# Nanobody binding to a DUF4183 domain

The nanobody studied here covers a largely hydrophobic surface, formed by β-strands and adjoining loops, on a DUF4183 domain-containing protein from *Priestia*.

Target sequence: MATTSLLYVTSSDGEKLEYTDSDASPNSETNEILSPSEVSYINLFINGMIQPQSNYTVEKGKLVLNEPLEETTPIVLQFIIIN

Starting nanobody: EVQLAESGGGLVEPGGSLRLSCAASGRHSRVFGFGWGRQAPGKQRELVATIIGEHLTFYVDSVKGRFTISRDNAKNTVYLQMNSLKPEDTAVYYCNALVLISLGTTEESWGQGTQVTVSS

Predicted complex (target, then binder):
């Protein structure tokens, strides 16, 4: 069983709750936010800390956080694909 | 199950350096992230450094510029290089692994800890 990980990386502006494909930083491995139906599992890390699934929503091309983050806070979505 | 074994702790003077190691064994092919946490007496454990994937690293502000997390995939080992150590860095340091289990659920696995004491 092979496991593949793809990272979407961005950071907070201090106010916004919605992040899209255009928010991807250059050090992302993908600039597309994949839907839960396209992958096996999704993790969210805020400042390197894994978040409970109930704290955010992911759909194709969009990440929505339940609350705003401090400006410059790193945000990482990890898409895990198990074949 | 992933087994984590830390080493490299000890007593060091302020301004000194230590390199912590953590070897992962068992079902480590499902590990997608590593970290180092620490727990000082009377305080809660805090993550101080994480590495996600192969190269994406994060540090808490109190250790930025002084600590470096890295990994060696061939050895399934994660390291914490600790420079310019301060008395406030005194804590038990724990290795952390983020493991994808067979039901698509992520679990944290923690090691037993290694003591770091920074004292003159």
């Amino acid at each position: 069983m092979a496991t593949t990980s793809l990272l979407y990386v961005t950071s907070s502006d201090g106010e916004k709750l919605e992040y899209t494909d255009s928010d991807a930083s250059p050090n992302s491995e993908t600039n597309e936010i994949l839907s839960p139906s396209e992958v096996s599992y999704i993790n969210l890390f805020i400042n390197g800390m894994i978040q409970p699934q109930s704290n955010y929503t992911v759909e194709k091309g969009k990440l929505v956080l339940n609350e705003p983050l401090e400006e410059t806070t790193p945000i990482v979505l990890q898409f895990i694909i198990i074949n | 199950e992933v087994q984590l074994a830390e080493s490299g702790g000890g007593l060091v003077e302020p301004g000194g350096s230590l390199r912590l190691s953590c070897a992962a064994s068992g079902r480590h092919s499902r590990v997608f992230g590593f970290g180092w946490g620490r727990q000082a007496p009377g305080k809660q454990r805090e993550l101080v450094a994480t590495i996600i994937g192969e190269h994406l690293t994060f540090y808490v502000d109190s250790v930025k510029g002084r600590f470096t997390i890295s990994r060696d995939n061939a050895k399934n080992t994660v390291y914490l290089q600790m420079n310019s150590l301060k008395p406030e860095d005194t804590a038990v340091y724990y290795c952390n692994a983020l493991v994808l289990i067979s039901l698509g659920t992520t679990e944290e696995s923690w090691g037993q800890g290694t003591q770091v004491t920074v004292s003159s």

Numbering runs sequentially along each chain rather than following an antibody scheme. Every structure and every judgement of binding below comes from computation, not experiment.

Initially, binder F32 in CDR1 rests on target I80. In CDR2, I52, L56 and F58 cover target L7, F45, N47, G48, P74 and V76. In CDR3, L98, L100 and T106 cover target Y41, F45, I50 and I82. All mutations are in the binder, and each design is built from and compared with the reference, the best design so far.

## 1. T105L, T106M and E108Y

These CDR3 mutations are predicted to destabilize the complex severely. Originally T106 lies against target Y41 and I50, with T105 and E108 at the margins. The variant has no reliable pose, so it is unclear which larger, more hydrophobic side chain is responsible.

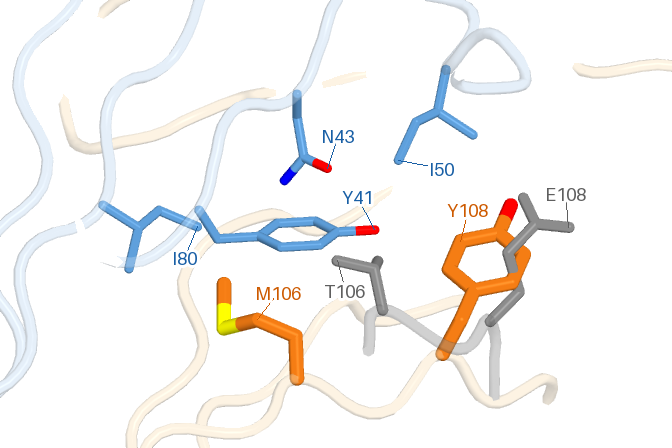
T106M and E108Y overlaid on the earlier pose near target Y41 and I50, with old side chains gray, new ones orange and target residues blue. Only one of the repeated predictions is pictured each time, with dashes for its possible hydrogen bonds; the discussion ignores those that don't recur across predictions.

## 2. R30S, F32E and T106E

The modelled interaction gets stronger, and this design becomes the reference. S30 grazes target T3, where arginine made no lasting contact. E32 keeps the contact with target I80 and adds a hydrogen bond from its backbone to target Q78. E106 gives up target I50 but stays on Y41 and hydrogen-bonds to N43, whose amide suits a carboxylate. Binder L103 also settles on target I82. The new polar contacts plausibly help, though no mutation is isolated.

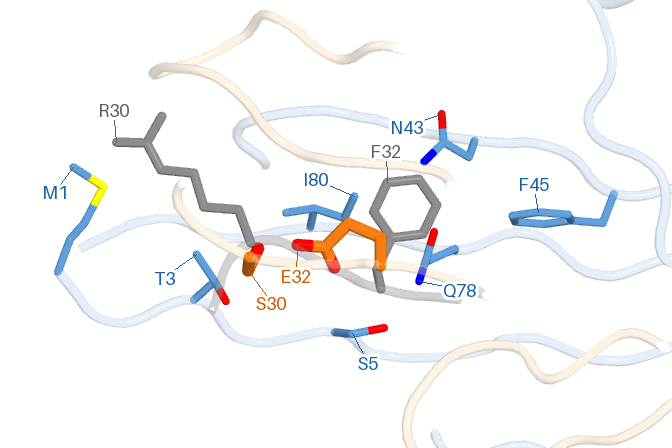
F32E and R30S near target T3, Q78 and I80.

## 3. G53S, F58I and L100F

This design scores far below the reference. G53 sat close to target S5 and Q78, F58 covered target G48, P74 and V76, and L100 met target I82. No dependable pose remains; crowding at 53 or 100 and loss of the flat ring at 58 are all possible causes.

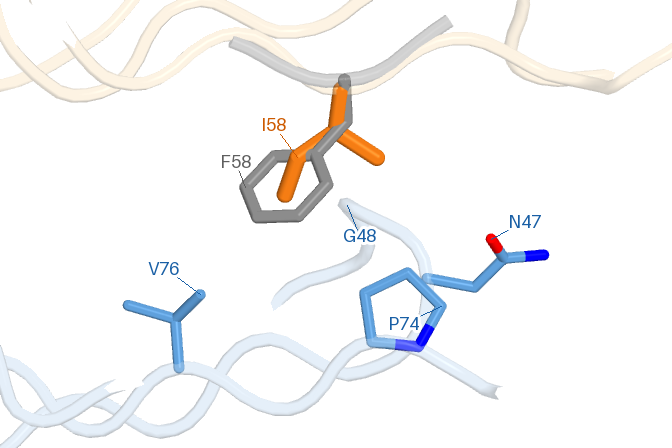
F58I beside target N47, G48, P74 and V76.

## 4. E32Y, L98G and E106D

The predicted effect is strongly negative, and the binding mode becomes uncertain. Glycine removes the leucine side chain that covered target F45 and I50, aspartate may be too short to reach target N43, and tyrosine adds bulk beside target I80.

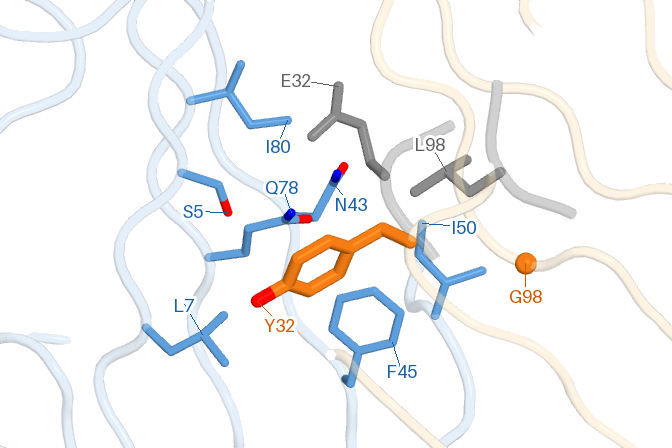
E32Y and L98G near target F45, I50, Q78 and I80.

## 5. L98S, L103V and G104V

The nanobody is predicted to bind more weakly. S98 loses leucine's hold on target F45 and I50, V103 only brushes target I82, and V104 remains marginal. Binder I52 also leaves target L7, and E106 no longer packs against target Y41. A new hydrogen bond from E32 to target Q78 apparently cannot offset the lost packing.

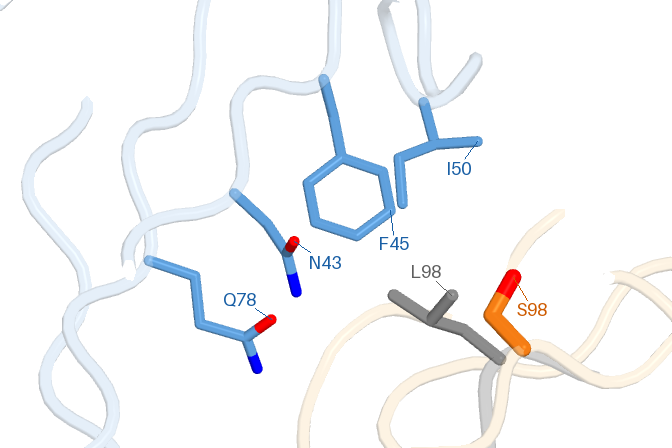
L98S near target F45 and I50.

## 6. S29K, L103I and E108R

The modelled interaction gets weaker. K29 and R108 only skim the target, while I103 loses leucine's close contact with target I82. Branching nearer the backbone may shorten its reach, although the added positive charge could also matter.

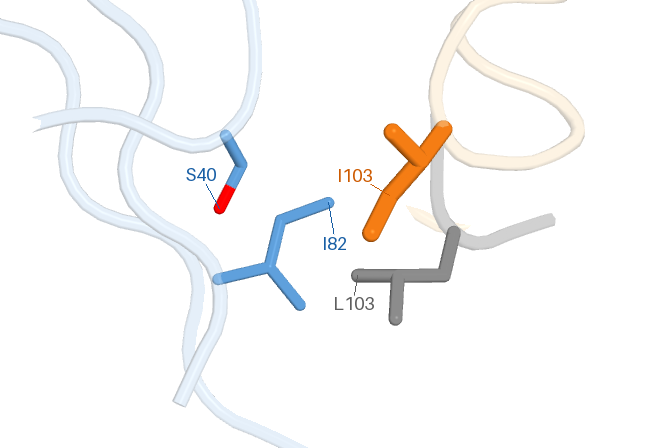
L103I beside target S40 and I82.

## 7. I52T, G53S and L98I

These mutations are predicted to destabilize the complex greatly, leaving no trustworthy pose. I52 and L98 both pressed on target F45. Threonine is smaller and more polar than the first, and isoleucine reshapes the second. G53S again appears in a poor design, but never alone.

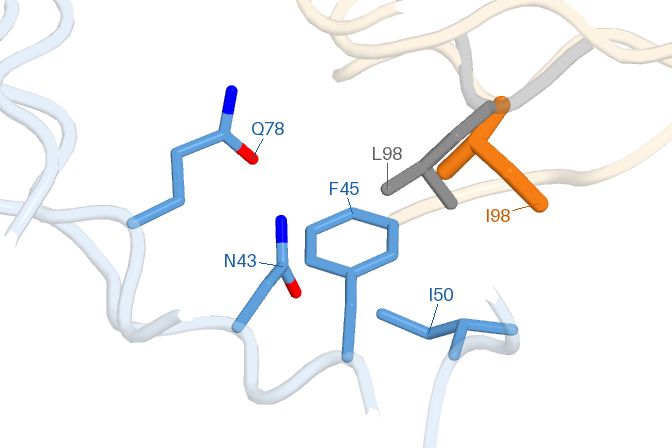
L98I superimposed on the earlier pose near target F45 and I50.

## 8. S29T, I52L and F58Y

The design scores far below the reference and cannot be placed reliably. S29 had no stable contact, so suspicion falls on CDR2. Leucine changes the branching against target L7 and F45, and tyrosine brings a hydroxyl toward nonpolar target P74 and V76. Even conservative changes may fit poorly here.

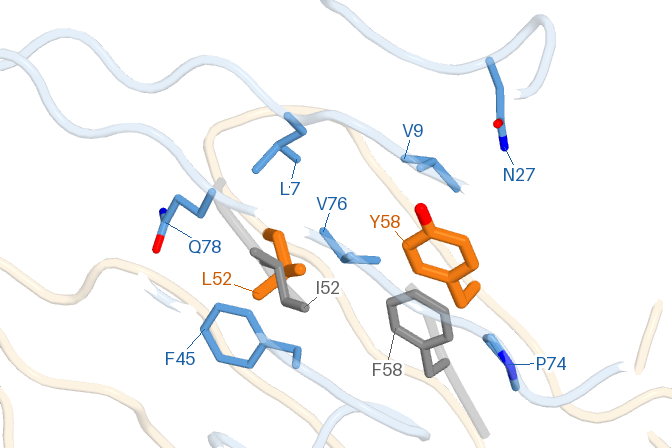
F58Y and I52L near target L7, F45, P74 and V76.

## 9. I52G, G53F and F58Y

Much weaker binding is predicted, with no well-defined pose. The mutations strip away the side chain on target L7 and F45, introduce a ring near target S5 and Q78, and repeat the tyrosine at 58. Any of these could disturb CDR2.

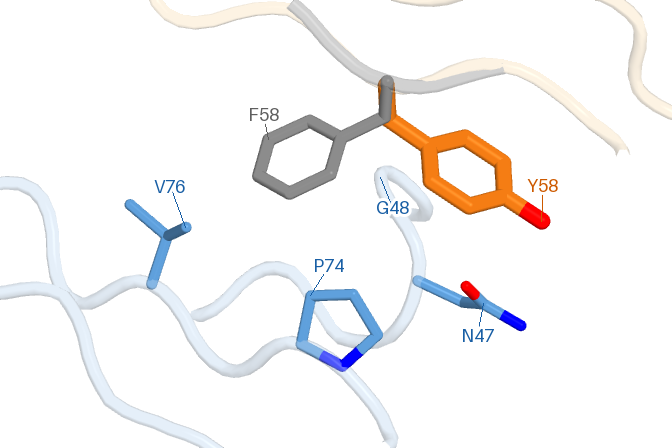
F58Y overlaid on the earlier pose beside target G48, P74 and V76.

## 10. S30N, L56S and L103I

The modelled interaction gets far weaker, and the pose is unresolved. L103I caused no such collapse in design 6, which points toward the other mutations. Serine cannot replace L56's hydrophobic cover of target L7 and V76, a likelier loss than S30's faint contact with target T3.

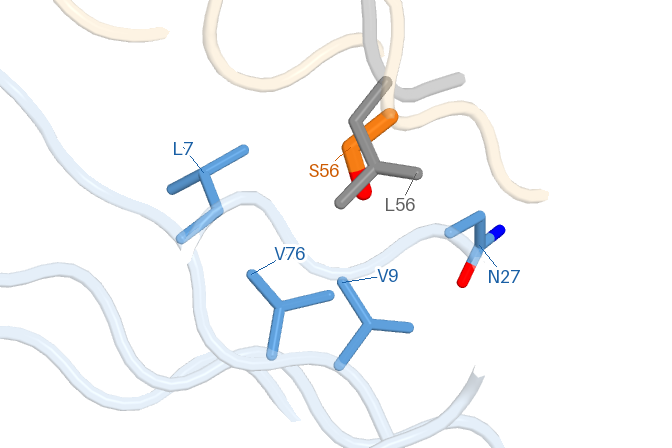
L56S near target L7 and V76.

## 11. S29R and G53P

The predicted effect is sharply negative, with no credible pose. Neither original residue made substantial contact. Position 29 accepted lysine without losing the pose, so proline is the likelier cause, perhaps by denying CDR2 a backbone shape that glycine allows.

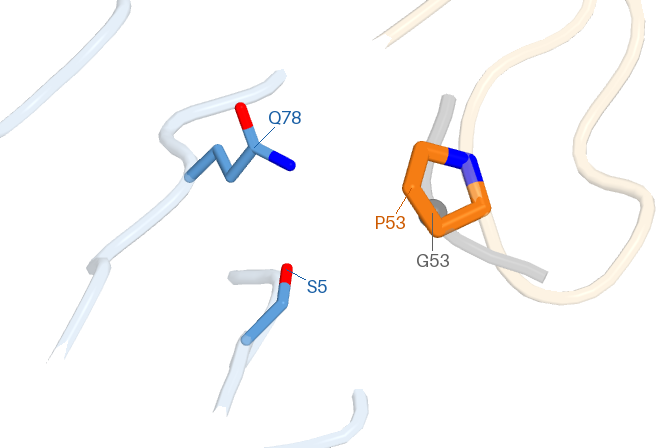
G53P beside target S5 and Q78.

## 12. S30W, I52F and E106M

This variant is predicted to bind far more weakly, and its placement is uncertain. Large rings replace S30 near target T3 and I52 on target L7 and F45, risking crowding. Methionine cannot reproduce glutamate's hydrogen bond to target N43.

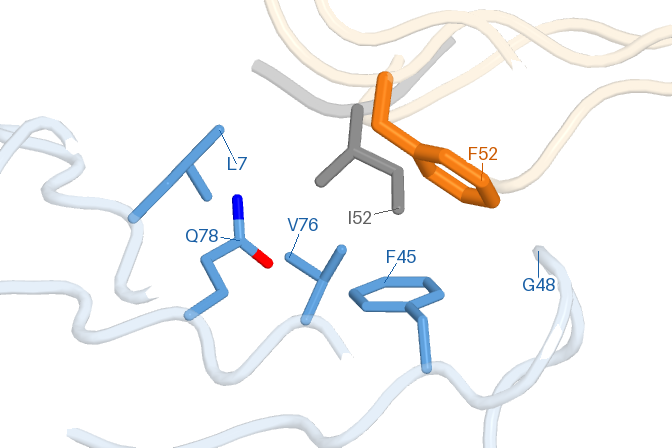
I52F among target L7, F45 and V76.

## 13. V99A and G104H

The pair is predicted to stabilize the complex greatly and gives a new reference. Where glycine only grazed target Y41 and I82, H104 lies against target S40 and hydrogen-bonds to its backbone. Binder L100 gains target Y41. Histidine, a ring with polar nitrogens, is the apparent contributor, although A99 could help indirectly without contacting the target.

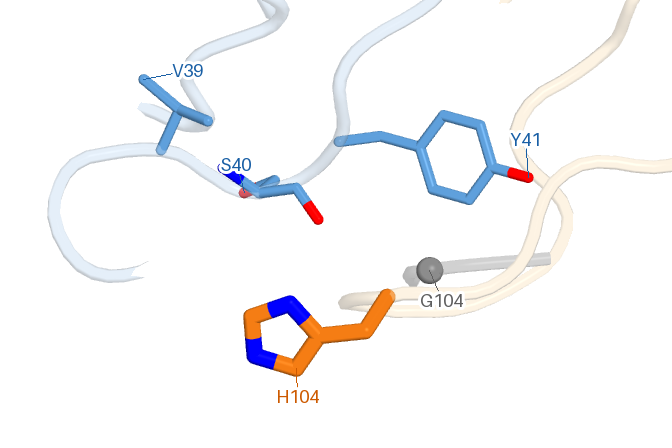
G104H beside target V39, S40 and Y41.

## 14. S29L, V31I and G33A

This design scores above the reference and replaces it. A33 sets a methyl group against target F45, which glycine did not reach, and binder I52 gains target V76. L29 makes only glancing contacts with target M1 and I82, and I31 none that persist. Improved hydrophobic packing seems to outweigh a lost hydrogen bond between binder E32 and target T3.

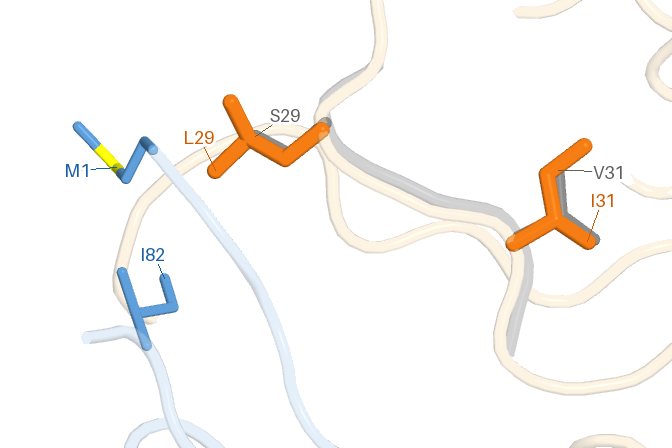
S29L and V31I near target M1 and I82.

## 15. I52W, F58T and H104Y

The modelled interaction weakens drastically, leaving no reliable pose. Tryptophan may overfill the space among target L7, F45 and V76, threonine offers target P74 much less surface, and tyrosine may miss histidine's bond to target S40.

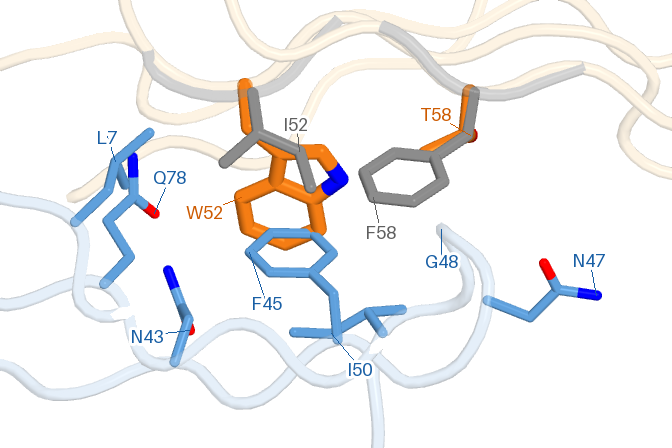
I52W and F58T superimposed on the earlier pose near target L7, F45, N47 and G48.

## 16. A33M, L98T and L103E

The predicted effect is negative. M33 still meets target F45, but T98 loses it and scarcely reaches target I50. E103 keeps target I82 while losing target M1 and the backbone hydrogen bond to target S40. Hydrogen bonds from binder S30 to target T3 and from H104 to target S40 also disappear, suggesting a wider loosening.

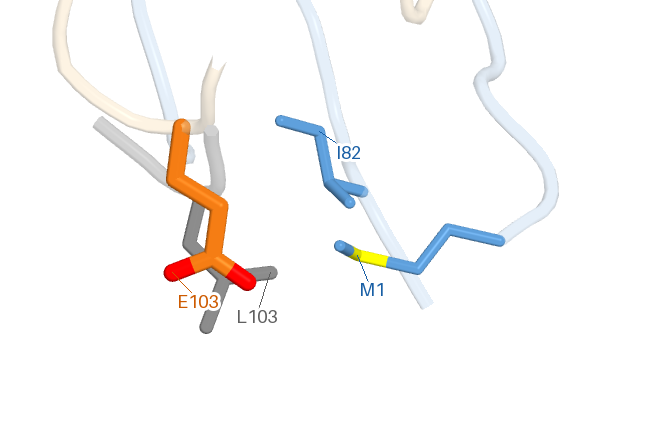
L103E near target M1 and I82.

## 17. A33Y, L98Q and H104N

Binding is predicted to be weaker. Y33 retains target F45, whereas Q98 holds only target I50. N104 loses histidine's packing and hydrogen bond at target S40. These CDR3 losses offer the simplest explanation.

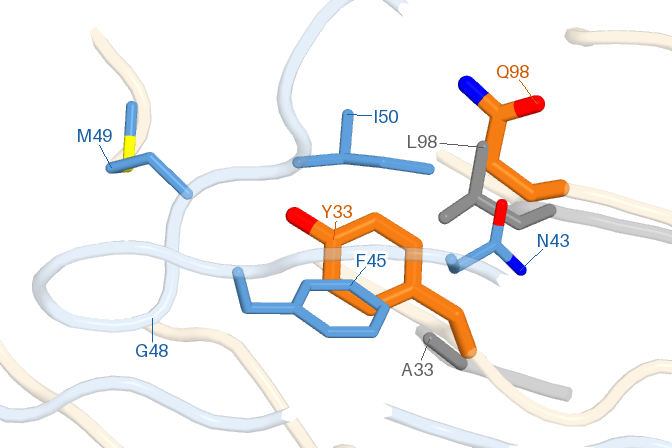
A33Y and L98Q near target F45 and I50.

## 18. I52R, F58H and L103F

The design scores far below the reference, without a dependable pose. Arginine brings charge among nonpolar target L7, F45 and V76, histidine makes the ring over target P74 polar, and phenylalanine adds bulk near target M1 and I82.

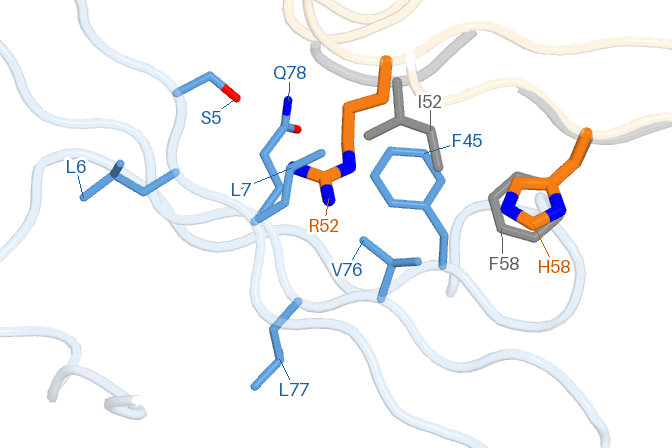
I52R and F58H overlaid on the earlier pose near target L7, F45 and V76.

## What the predictions favor

Design 14 is the best overall, and is predicted to bind far more tightly than the starting nanobody. It carries S29L, R30S, V31I, F32E, G33A, V99A, G104H and T106E.

Final sequence: EVQLAESGGGLVEPGGSLRLSCAASGRHLSIEAFGWGRQAPGKQRELVATIIGEHLTFYVDSVKGRFTISRDNAKNTVYLQMNSLKPEDTAVYYCNALALISLHTEEESWGQGTQVTVSS

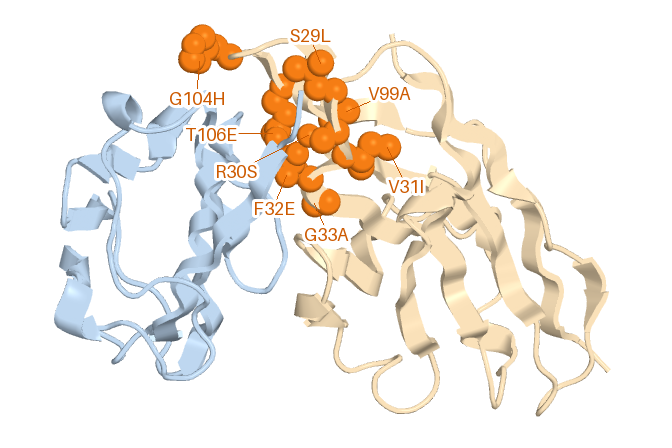
The final complex, with the target pale blue, the binder pale orange and side chains that differ from the start as orange spheres.

The predictions favor a closely fitted hydrophobic centre. Binder I52 and L56 cover target L7 and V76, F58 spans target N47, G48, P74 and V76, and A33, I52 and L98 surround target F45, with L98 also on target I50. Leucines at 100 and 103 cover target I82. Binder framework L47 adds packing against target M49.

Around this centre, they favor hydrogen-bonding partners: binder S30 for target T3, the E32 backbone for target Q78, T50 for the target G48 backbone, H104 and the L103 backbone for target S40, and E106 for target N43.

They disfavor replacing binder I52, G53, L56, F58, L98 or L103, even with similar residues, and giving up H104 or E106. Because mutations always came in groups, these are patterns across designs rather than isolated effects of single residues.